# A nanobody against a Pectobacterium Imm53 family immunity protein

The target is an Imm53 family immunity protein from Pectobacterium.

Target sequence: MNNEILLYLQSWYLSKCNGEWEHHHGIDISTIDNPGWKVVLTGENGRRSIEMNNDLDESDWVVIKANDGEFKAYGDPEKLNFIFEKLKEWLD

Starting nanobody, numbered sequentially along the chain: QVQLVESGGGLVRTGGSLRLSCAASGSGSFFIFFKWYRQAPGLQREWIATIILRRTKFYASSVEGRFTGSRENEETVYLYLNNLEPEDTAVYYCEVEDGSTDRTYWGQGTQVTVSS

Every structure and binding outcome described here comes from computational prediction, not from measurement.

## Round 1: F30W

The first substitution enlarges the nanobody's Phe30, in CDR1, to tryptophan. The starting design has no reliable modelled position on the target, so Phe30 has no assignable partners.

Predicted affinity increases, and this design becomes the incumbent. Trp30 lies against target Val63, Ile64, Lys65, Lys72 and Tyr74. The broad indole ring probably suits this patch of strands, where the hydrocarbon stems of the lysines extend the nonpolar surface.

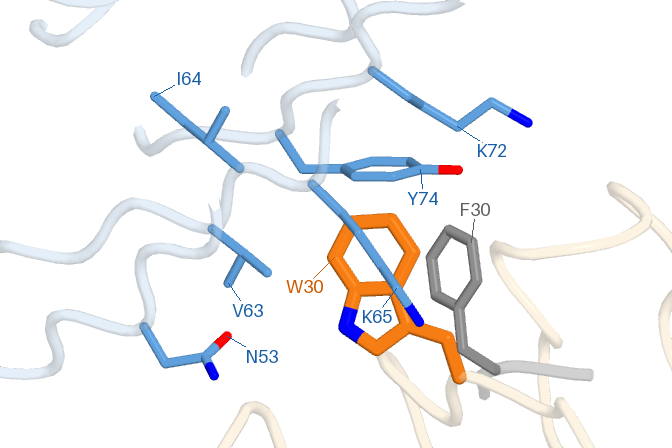
F30W beside target Val63, Ile64, Lys65, Lys72 and Tyr74, with the old side chain in gray, the new one in orange and target residues in blue. These views use one predicted model apiece and draw its polar contacts as dashes; the text follows the consensus of the predictions, so the two can differ.

## Round 2: S100W

Tryptophan replaces Ser100, a CDR3 residue with no consistent partner on the target.

The design ranks higher and takes over as incumbent. Trp100 rests on target Lys65, Ala66 and Glu70, probably covering surface that serine is too short to reach. Elsewhere, binder Phe58 meets target Glu58, while binder Phe33 leaves target Ile32 and binder Arg54 loses its backbone hydrogen bond to target Asp55.

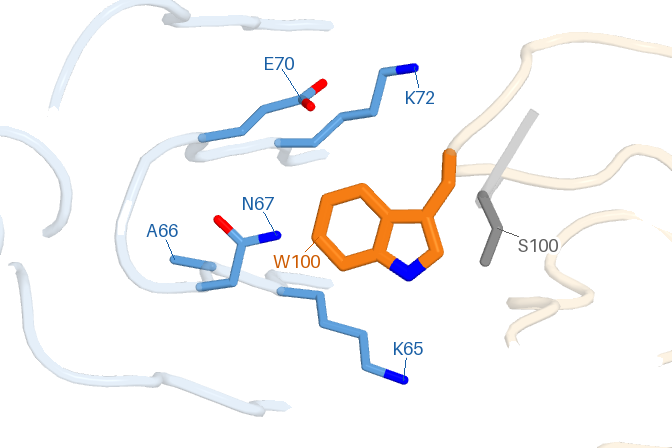
S100W with target Lys65, Ala66 and Glu70.

## Round 3: F33E, R55Y, T56Q and G99D

Binder Phe33 touches target Asn34 and Tyr74. In CDR2, Arg55 forms a salt bridge and hydrogen bonds with target Asp55 and touches Leu56. Binder Thr56 also bonds to that aspartate and meets target Trp61, while the Gly99 backbone bonds to target Lys72.

Predicted binding is greatly reduced, and the incumbent stays. No dependable bound arrangement emerges. Trading an aromatic ring for a charge and removing a salt bridge are both plausible costs, but the round cannot separate them.

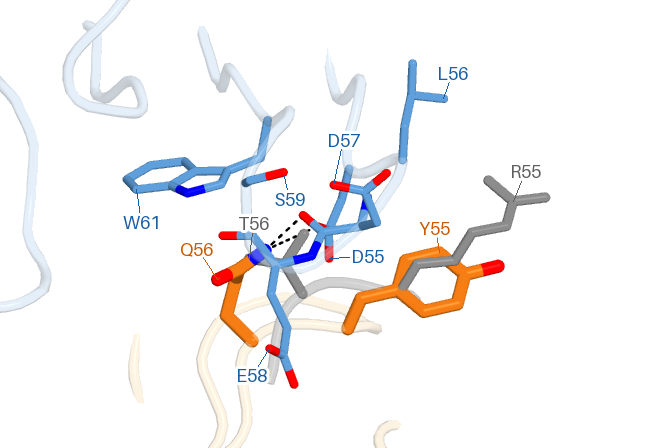
T56Q and R55Y near target Asp55, Leu56 and Trp61.

## Round 4: T56V

Valine keeps the branched shape of binder Thr56 but lacks its hydroxyl. The threonine hydrogen-bonds to target Asp55 and touches Trp61.

The substitution is predicted to be tolerated, with no clear gain, and is not adopted. Val56 contacts target Glu58 and Trp61. Its bonds to Asp55 are gone, but the backbones of binder Arg54 and Lys57 now bond to target Asp55 and Glu58, respectively, which may compensate.

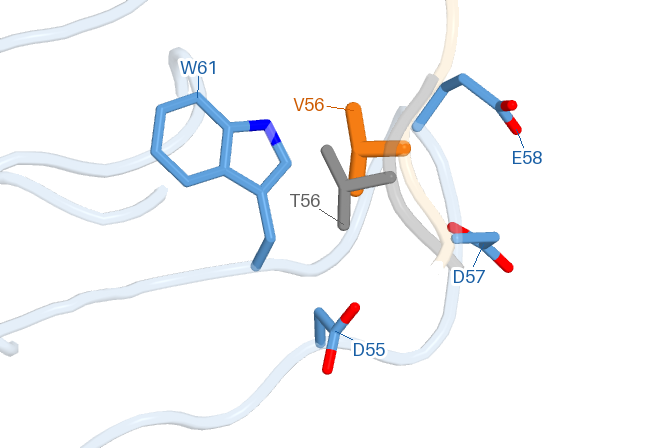
T56V among target Asp55, Glu58 and Trp61.

## Round 5: I52W

Binder Ile52, which leans against target Trp61 from CDR2, becomes tryptophan.

The variant ranks far lower and is dropped. Trp52 reaches target Ile32 and Asn34 as well as Trp61, and binder Leu53 and Arg54 gain contacts. However, binder Thr56 loses Trp61 and its backbone bond to target Asp55, and Trp30 loses target Ile64. The bulky ring seems to win its contacts by displacing its neighbors.

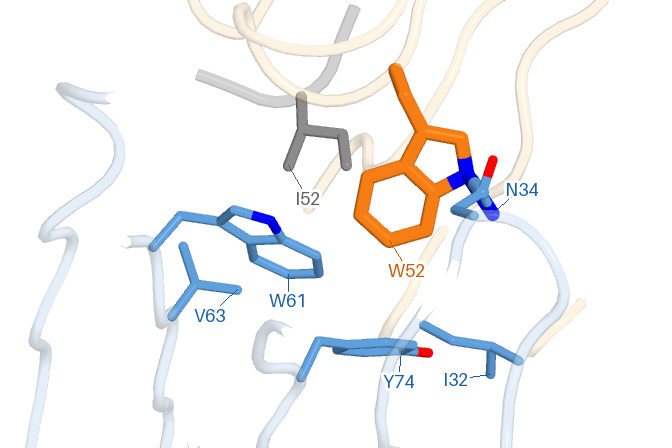
I52W with target Ile32, Asn34 and Trp61.

## Round 6: W30F, G99S, W100D and D102R

These substitutions alter binder Trp30, on the patch around target Val63; Gly99, bonded to target Lys72; and Trp100, against target Lys65, Ala66 and Glu70. They also reverse the charge of binder Asp102, which forms salt bridges with target Lys38 and Lys72.

Predicted affinity decreases sharply, so none is kept. The model cannot place the nanobody with confidence. Both added tryptophans are gone and an arginine replaces the partner of the lysines, any of which could contribute.

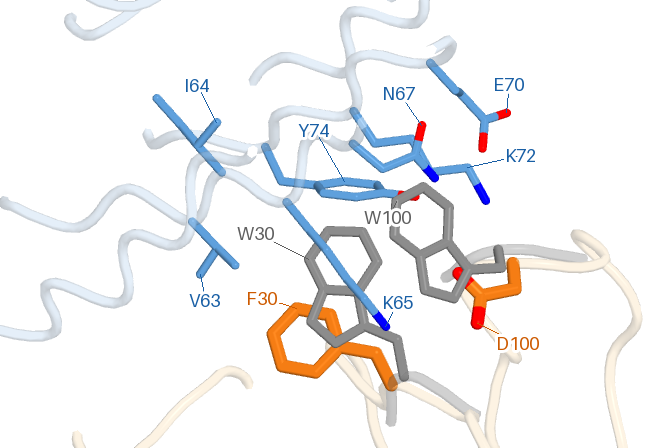
W30F and W100D near target Val63, Lys65, Glu70 and Tyr74.

## Round 7: W30I

Isoleucine takes the place of binder Trp30, whose ring spans target Val63, Ile64, Lys65, Lys72 and Tyr74.

This variant is expected to be a much weaker binder, and Trp30 stays. As with the original phenylalanine, no convincing complex is predicted. Hydrophobicity alone appears insufficient here, and the breadth of the indole probably matters.

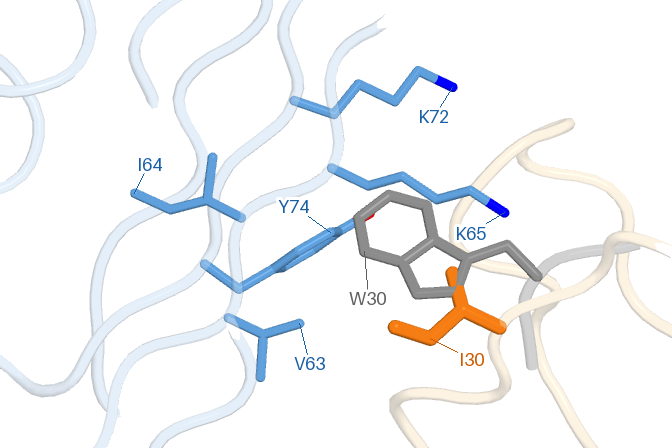
W30I facing target Val63, Lys65, Lys72 and Tyr74.

## Round 8: T50R, L53R, W100F and D102I

Binder Thr50 only grazes target Asn34, while Leu53 sits against target Asn53, Asp55 and Val63. In CDR3, Trp100 covers target Lys65, Ala66 and Glu70, and Asp102 pairs with target Lys38 and Lys72.

The set is predicted to be severely damaging and is discarded. The binding geometry becomes uncertain. Placing a charge beside target Val63, shrinking the ring at binder position 100 and losing the salt bridges are all possible causes.

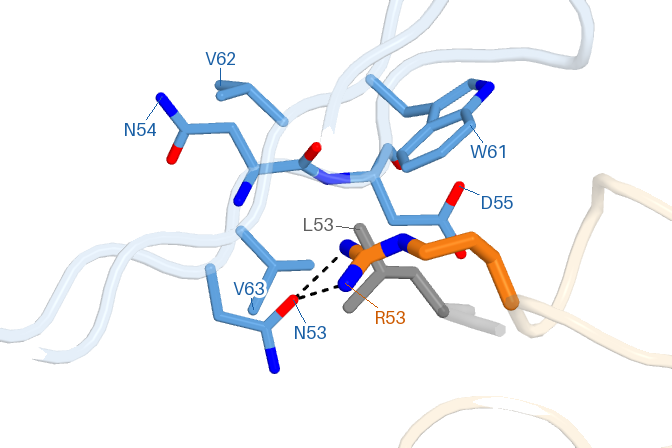
L53R beside target Asn53, Asp55, Trp61 and Val63.

## Round 9: R54K, R55H, T56V and G99Y

Binder Arg54 brushes target Asp55, with which Arg55 forms a salt bridge and Thr56 forms hydrogen bonds. Binder Gly99 offers only a backbone bond to target Lys72.

Predicted binding is improved, and all four substitutions enter the incumbent. Lys54 and His55 bond to target Asp55 through their backbones, so the salt bridge is dispensable in this combination. Val56 meets target Asp57, Glu58 and Trp61. Tyr99 lies against target Val63, Lys65, Lys72 and Tyr74, keeps the backbone bond, and also hydrogen-bonds to the main chain of both lysines.

Binder Trp30 gives up target Ile64, Lys72 and Tyr74. Meanwhile, binder Ile32 gains target Val63, Lys57 bonds to target Glu58, and Glu97 bonds to target Tyr74. The tyrosine's mix of packing and hydrogen bonding is an attractive explanation, though this round does not isolate it.

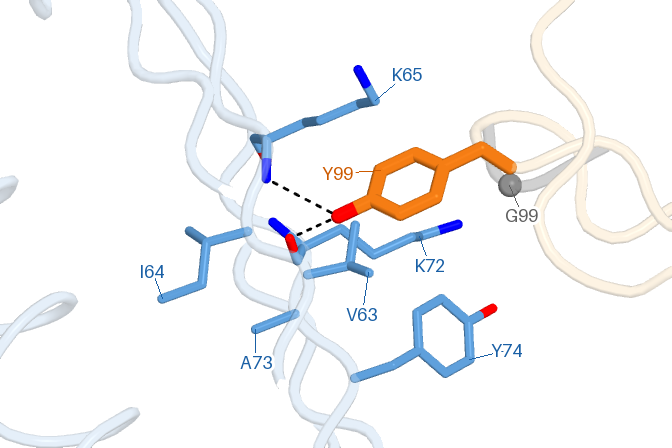
G99Y with target Val63, Lys65, Lys72 and Tyr74.

## Round 10: H55Y

Binder His55 rests against target Asp55 and bonds to it through the backbone. Here it becomes tyrosine.

The design ranks much lower, leaving His55 in place. Tyr55 still touches the aspartate, but the hydrogen bond disappears, and binder Val56 and Lys57 lose their hold on target Glu58. The larger rigid ring may shift CDR2 out of alignment in a way that flexible arginine does not.

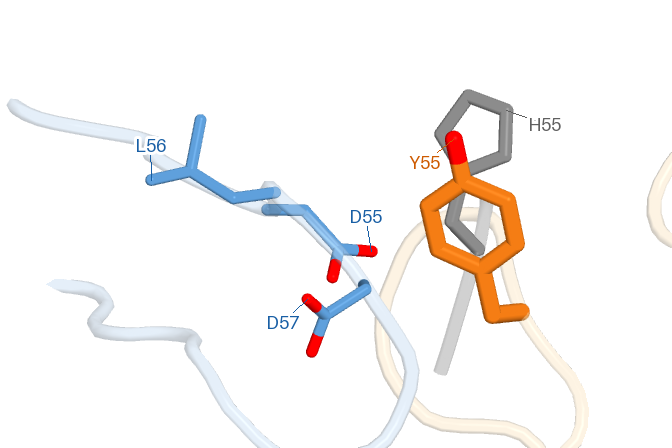
H55Y next to target Asp55, Leu56 and Asp57.

## Round 11: Y99R

Arginine replaces binder Tyr99, which contacts target Val63, Lys65, Lys72 and Tyr74 and bonds to the lysines' main chain.

Predicted affinity decreases steeply, and the tyrosine is retained. The variant finds no well-defined placement. Arginine probably fails to reproduce the ring's fit, and it brings positive charge to a site flanked by lysines.

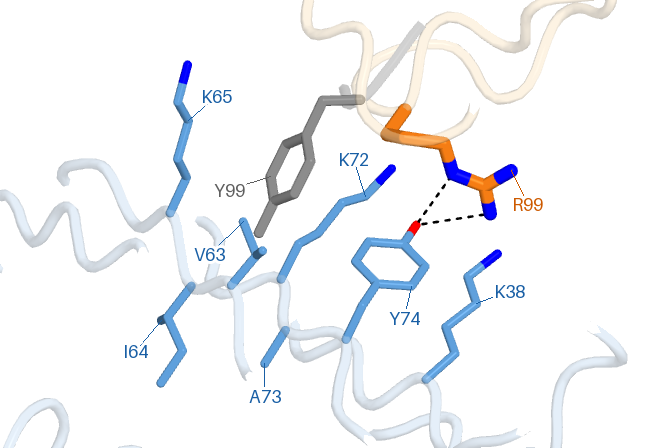
Y99R near target Val63, Lys65, Lys72 and Tyr74.

## Round 12: F33L

In CDR1, Phe33 becomes leucine. Its partner in the incumbent is target Tyr74.

A much weaker binder is expected, so the incumbent stands. The complex can no longer be modelled reliably, a large effect for such a limited contact. The phenyl ring may be needed against Tyr74, or it may support the nanobody's own loops.

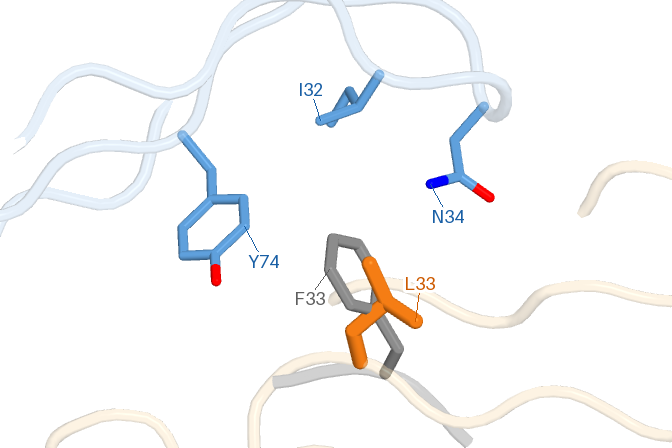
F33L with target Ile32, Asn34 and Tyr74.

## Round 13: L53T

Binder Leu53, now nestled against target Asp55, Trp61 and Val63, is exchanged for the smaller, polar threonine.

Predicted binding is reduced, and leucine stays. Thr53 touches and hydrogen-bonds to target Asp55 but no longer reaches Trp61 or Val63, and binder Lys54 loses its backbone bond to the aspartate. The new hydrogen bond apparently does not repay these losses.

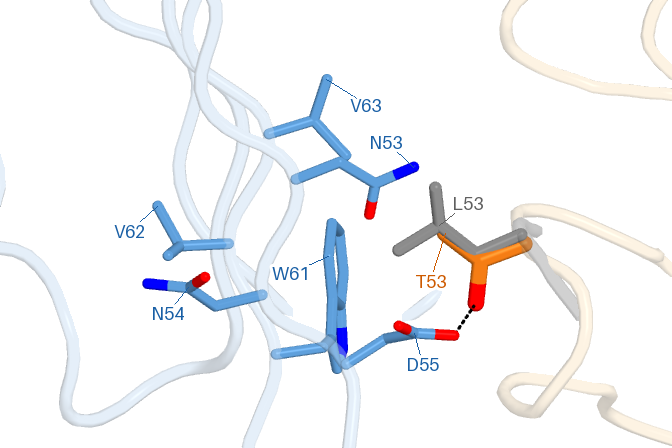
L53T among target Asp55, Trp61 and Val63.

## Round 14: V56T, K57N, Y99S and W100N

Binder Val56 touches target Asp57, Glu58 and Trp61, and the Lys57 backbone bonds to target Glu58. Tyr99 and Trp100 together cover the target surface around Lys65 and Lys72.

The combination ranks far below the incumbent and is set aside. Thr56 bonds to target Asp55 and the Asp57 backbone, but Asn57 and Asn100 scarcely reach the target. Ser99 keeps only the backbone bond to target Lys72 and contact with Tyr74. Although binder Trp30 returns to those residues, binder Glu97 and Asp102 lose their bonds to Tyr74. Removing both CDR3 rings is a likely cost, without either being singled out.

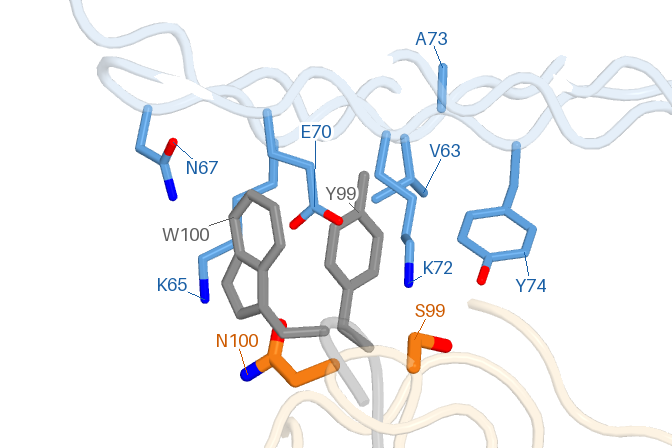
Y99S and W100N near target Lys65, Glu70, Lys72 and Tyr74.

## Round 15: F33N

Binder Phe33, the neighbor of target Tyr74, changes to asparagine.

This substitution is predicted to be highly damaging and is not carried forward. Again no trustworthy complex results. With both a polar and an aliphatic replacement faring poorly, the size or flatness of the aromatic ring seems important.

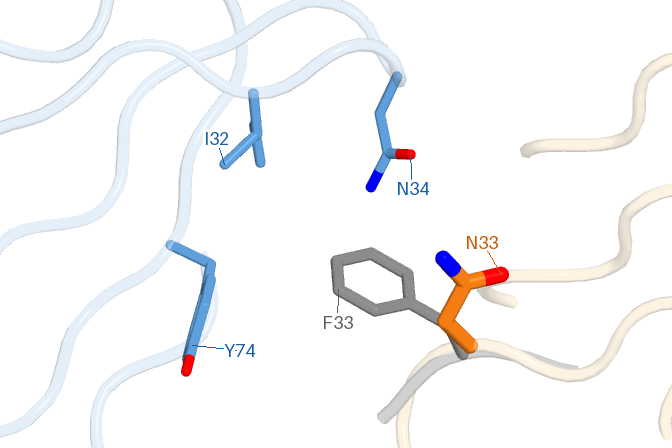
F33N with target Ile32, Asn34 and Tyr74.

## Round 16: Y99S

Serine alone now replaces binder Tyr99, whose side chain lies among target Val63, Lys65, Lys72 and Tyr74.

Predicted affinity decreases greatly, and the incumbent is unchanged. Ser99 still bonds to target Lys72 through its backbone and touches Tyr74, but loses Val63 and Lys65. Binder Glu97 and Asp102 stop bonding to Tyr74, and Trp100 leaves target Ala66. Binder Trp30 regains its earlier contacts, evidently without making up the difference. Tyr99 therefore seems both to fill the site and to position the rest of CDR3.

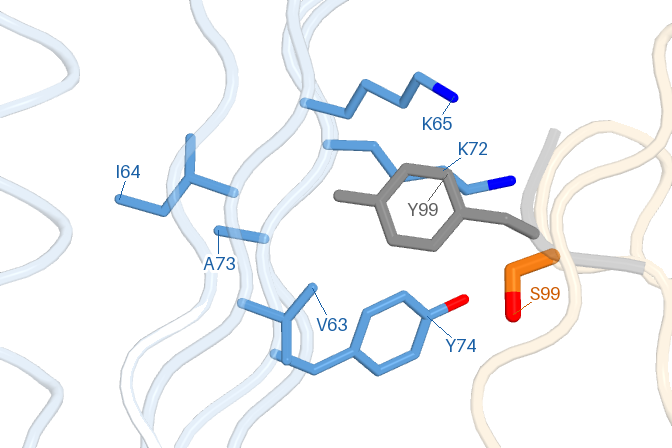
Y99S facing target Val63, Lys65, Lys72 and Tyr74.

## Round 17: T50S, V56I, F58L and Y99N

Binder Thr50 skims target Asn34, Val56 meets target Asp57, Glu58 and Trp61, and Phe58 lies against target Asn34, Pro35 and Glu58. Tyr99 occupies its site between the target lysines.

The variant ranks lower and is not adopted. Ser50 makes no lasting contact, Ile56 additionally reaches target Asp55, and Leu58 retains only target Glu58. Asn99 hydrogen-bonds to target Lys72 and Tyr74 but leaves Val63 and Lys65. These bonds might explain why the decline is milder than with serine, although the accompanying substitutions prevent a firm conclusion.

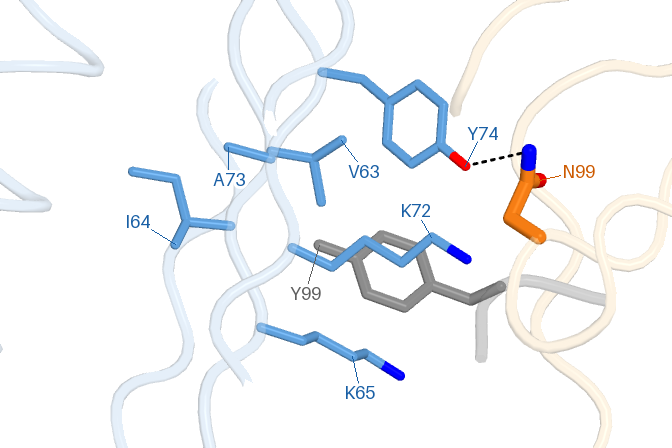
Y99N with target Val63, Lys65, Lys72 and Tyr74.

## Round 18: L53Y, H55K, F58Q and D102Y

Binder Leu53 touches target Asp55, Trp61 and Val63, His55 bonds to the same aspartate, and Phe58 covers target Asn34, Pro35 and Glu58. Binder Asp102 pairs with target Lys38 and Lys72 and bonds to Tyr74.

Predicted binding is strongly reduced, and the set is rejected. No clear binding mode remains. Crowding at binder position 53, loss of the Phe58 ring and loss of the salt bridges could each play a part.

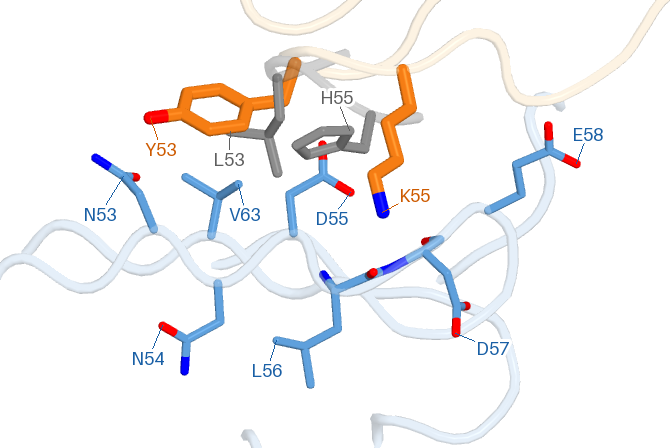
L53Y and H55K near target Asn53, Asp55, Asp57 and Val63.

## Round 19: F58N

Asparagine replaces binder Phe58, whose ring contacts target Asn34, Pro35 and Glu58.

The result is expected to be a weaker binder, so phenylalanine remains. Asn58 hydrogen-bonds to the backbone of target Asn34 but gives up the ring's packing. Binder His55 gains target Asp57, while Lys57 loses its bond to target Glu58. As at position 53, a polar bond seems a poor exchange for nonpolar contact.

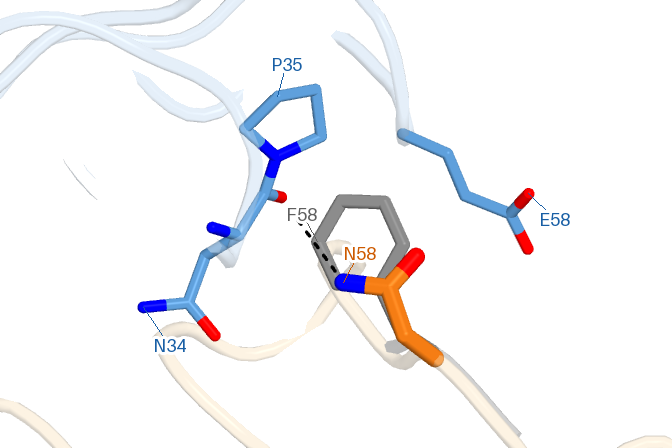
F58N beside target Asn34, Pro35 and Glu58.

## The final design and what the target favors

The best design is the incumbent from round 9, carrying F30W, R54K, R55H, T56V, G99Y and S100W. It ranks far higher than the start, and its predicted interface is of moderate confidence.

Final sequence: QVQLVESGGGLVRTGGSLRLSCAASGSGSWFIFFKWYRQAPGLQREWIATIILKHVKFYASSVEGRFTGSRENEETVYLYLNNLEPEDTAVYYCEVEDYWTDRTYWGQGTQVTVSS

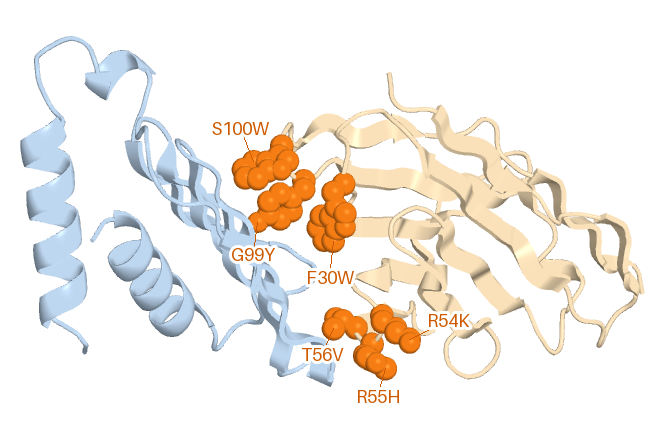
The whole final complex, with the target in pale blue, the nanobody in pale orange and side chains that differ from the start as orange spheres.

The predictions favor aromatic side chains over the target strands bearing Val63, Lys65, Lys72 and Tyr74. Binder Trp30 and Trp100 supply broad rings, Tyr99 combines packing with hydrogen bonds, and Phe33 meets target Tyr74. Binder Asp102 complements target Lys38 and Lys72, although it is never tested alone.

Around target Trp61, the models prefer moderately sized nonpolar residues at binder positions 52 and 53, with either valine or threonine at 56. The CDR2 backbone bonds to target Asp55 and Glu58, with histidine preferred over tyrosine at binder position 55, and binder Phe58 covers the target loop at Asn34 and Pro35.

The predictions argue against shrinking the aromatic anchors, putting positive charge at binder position 99, introducing larger rings at 52 or 55, and trading the packing at 53 or 58 for a hydrogen bond.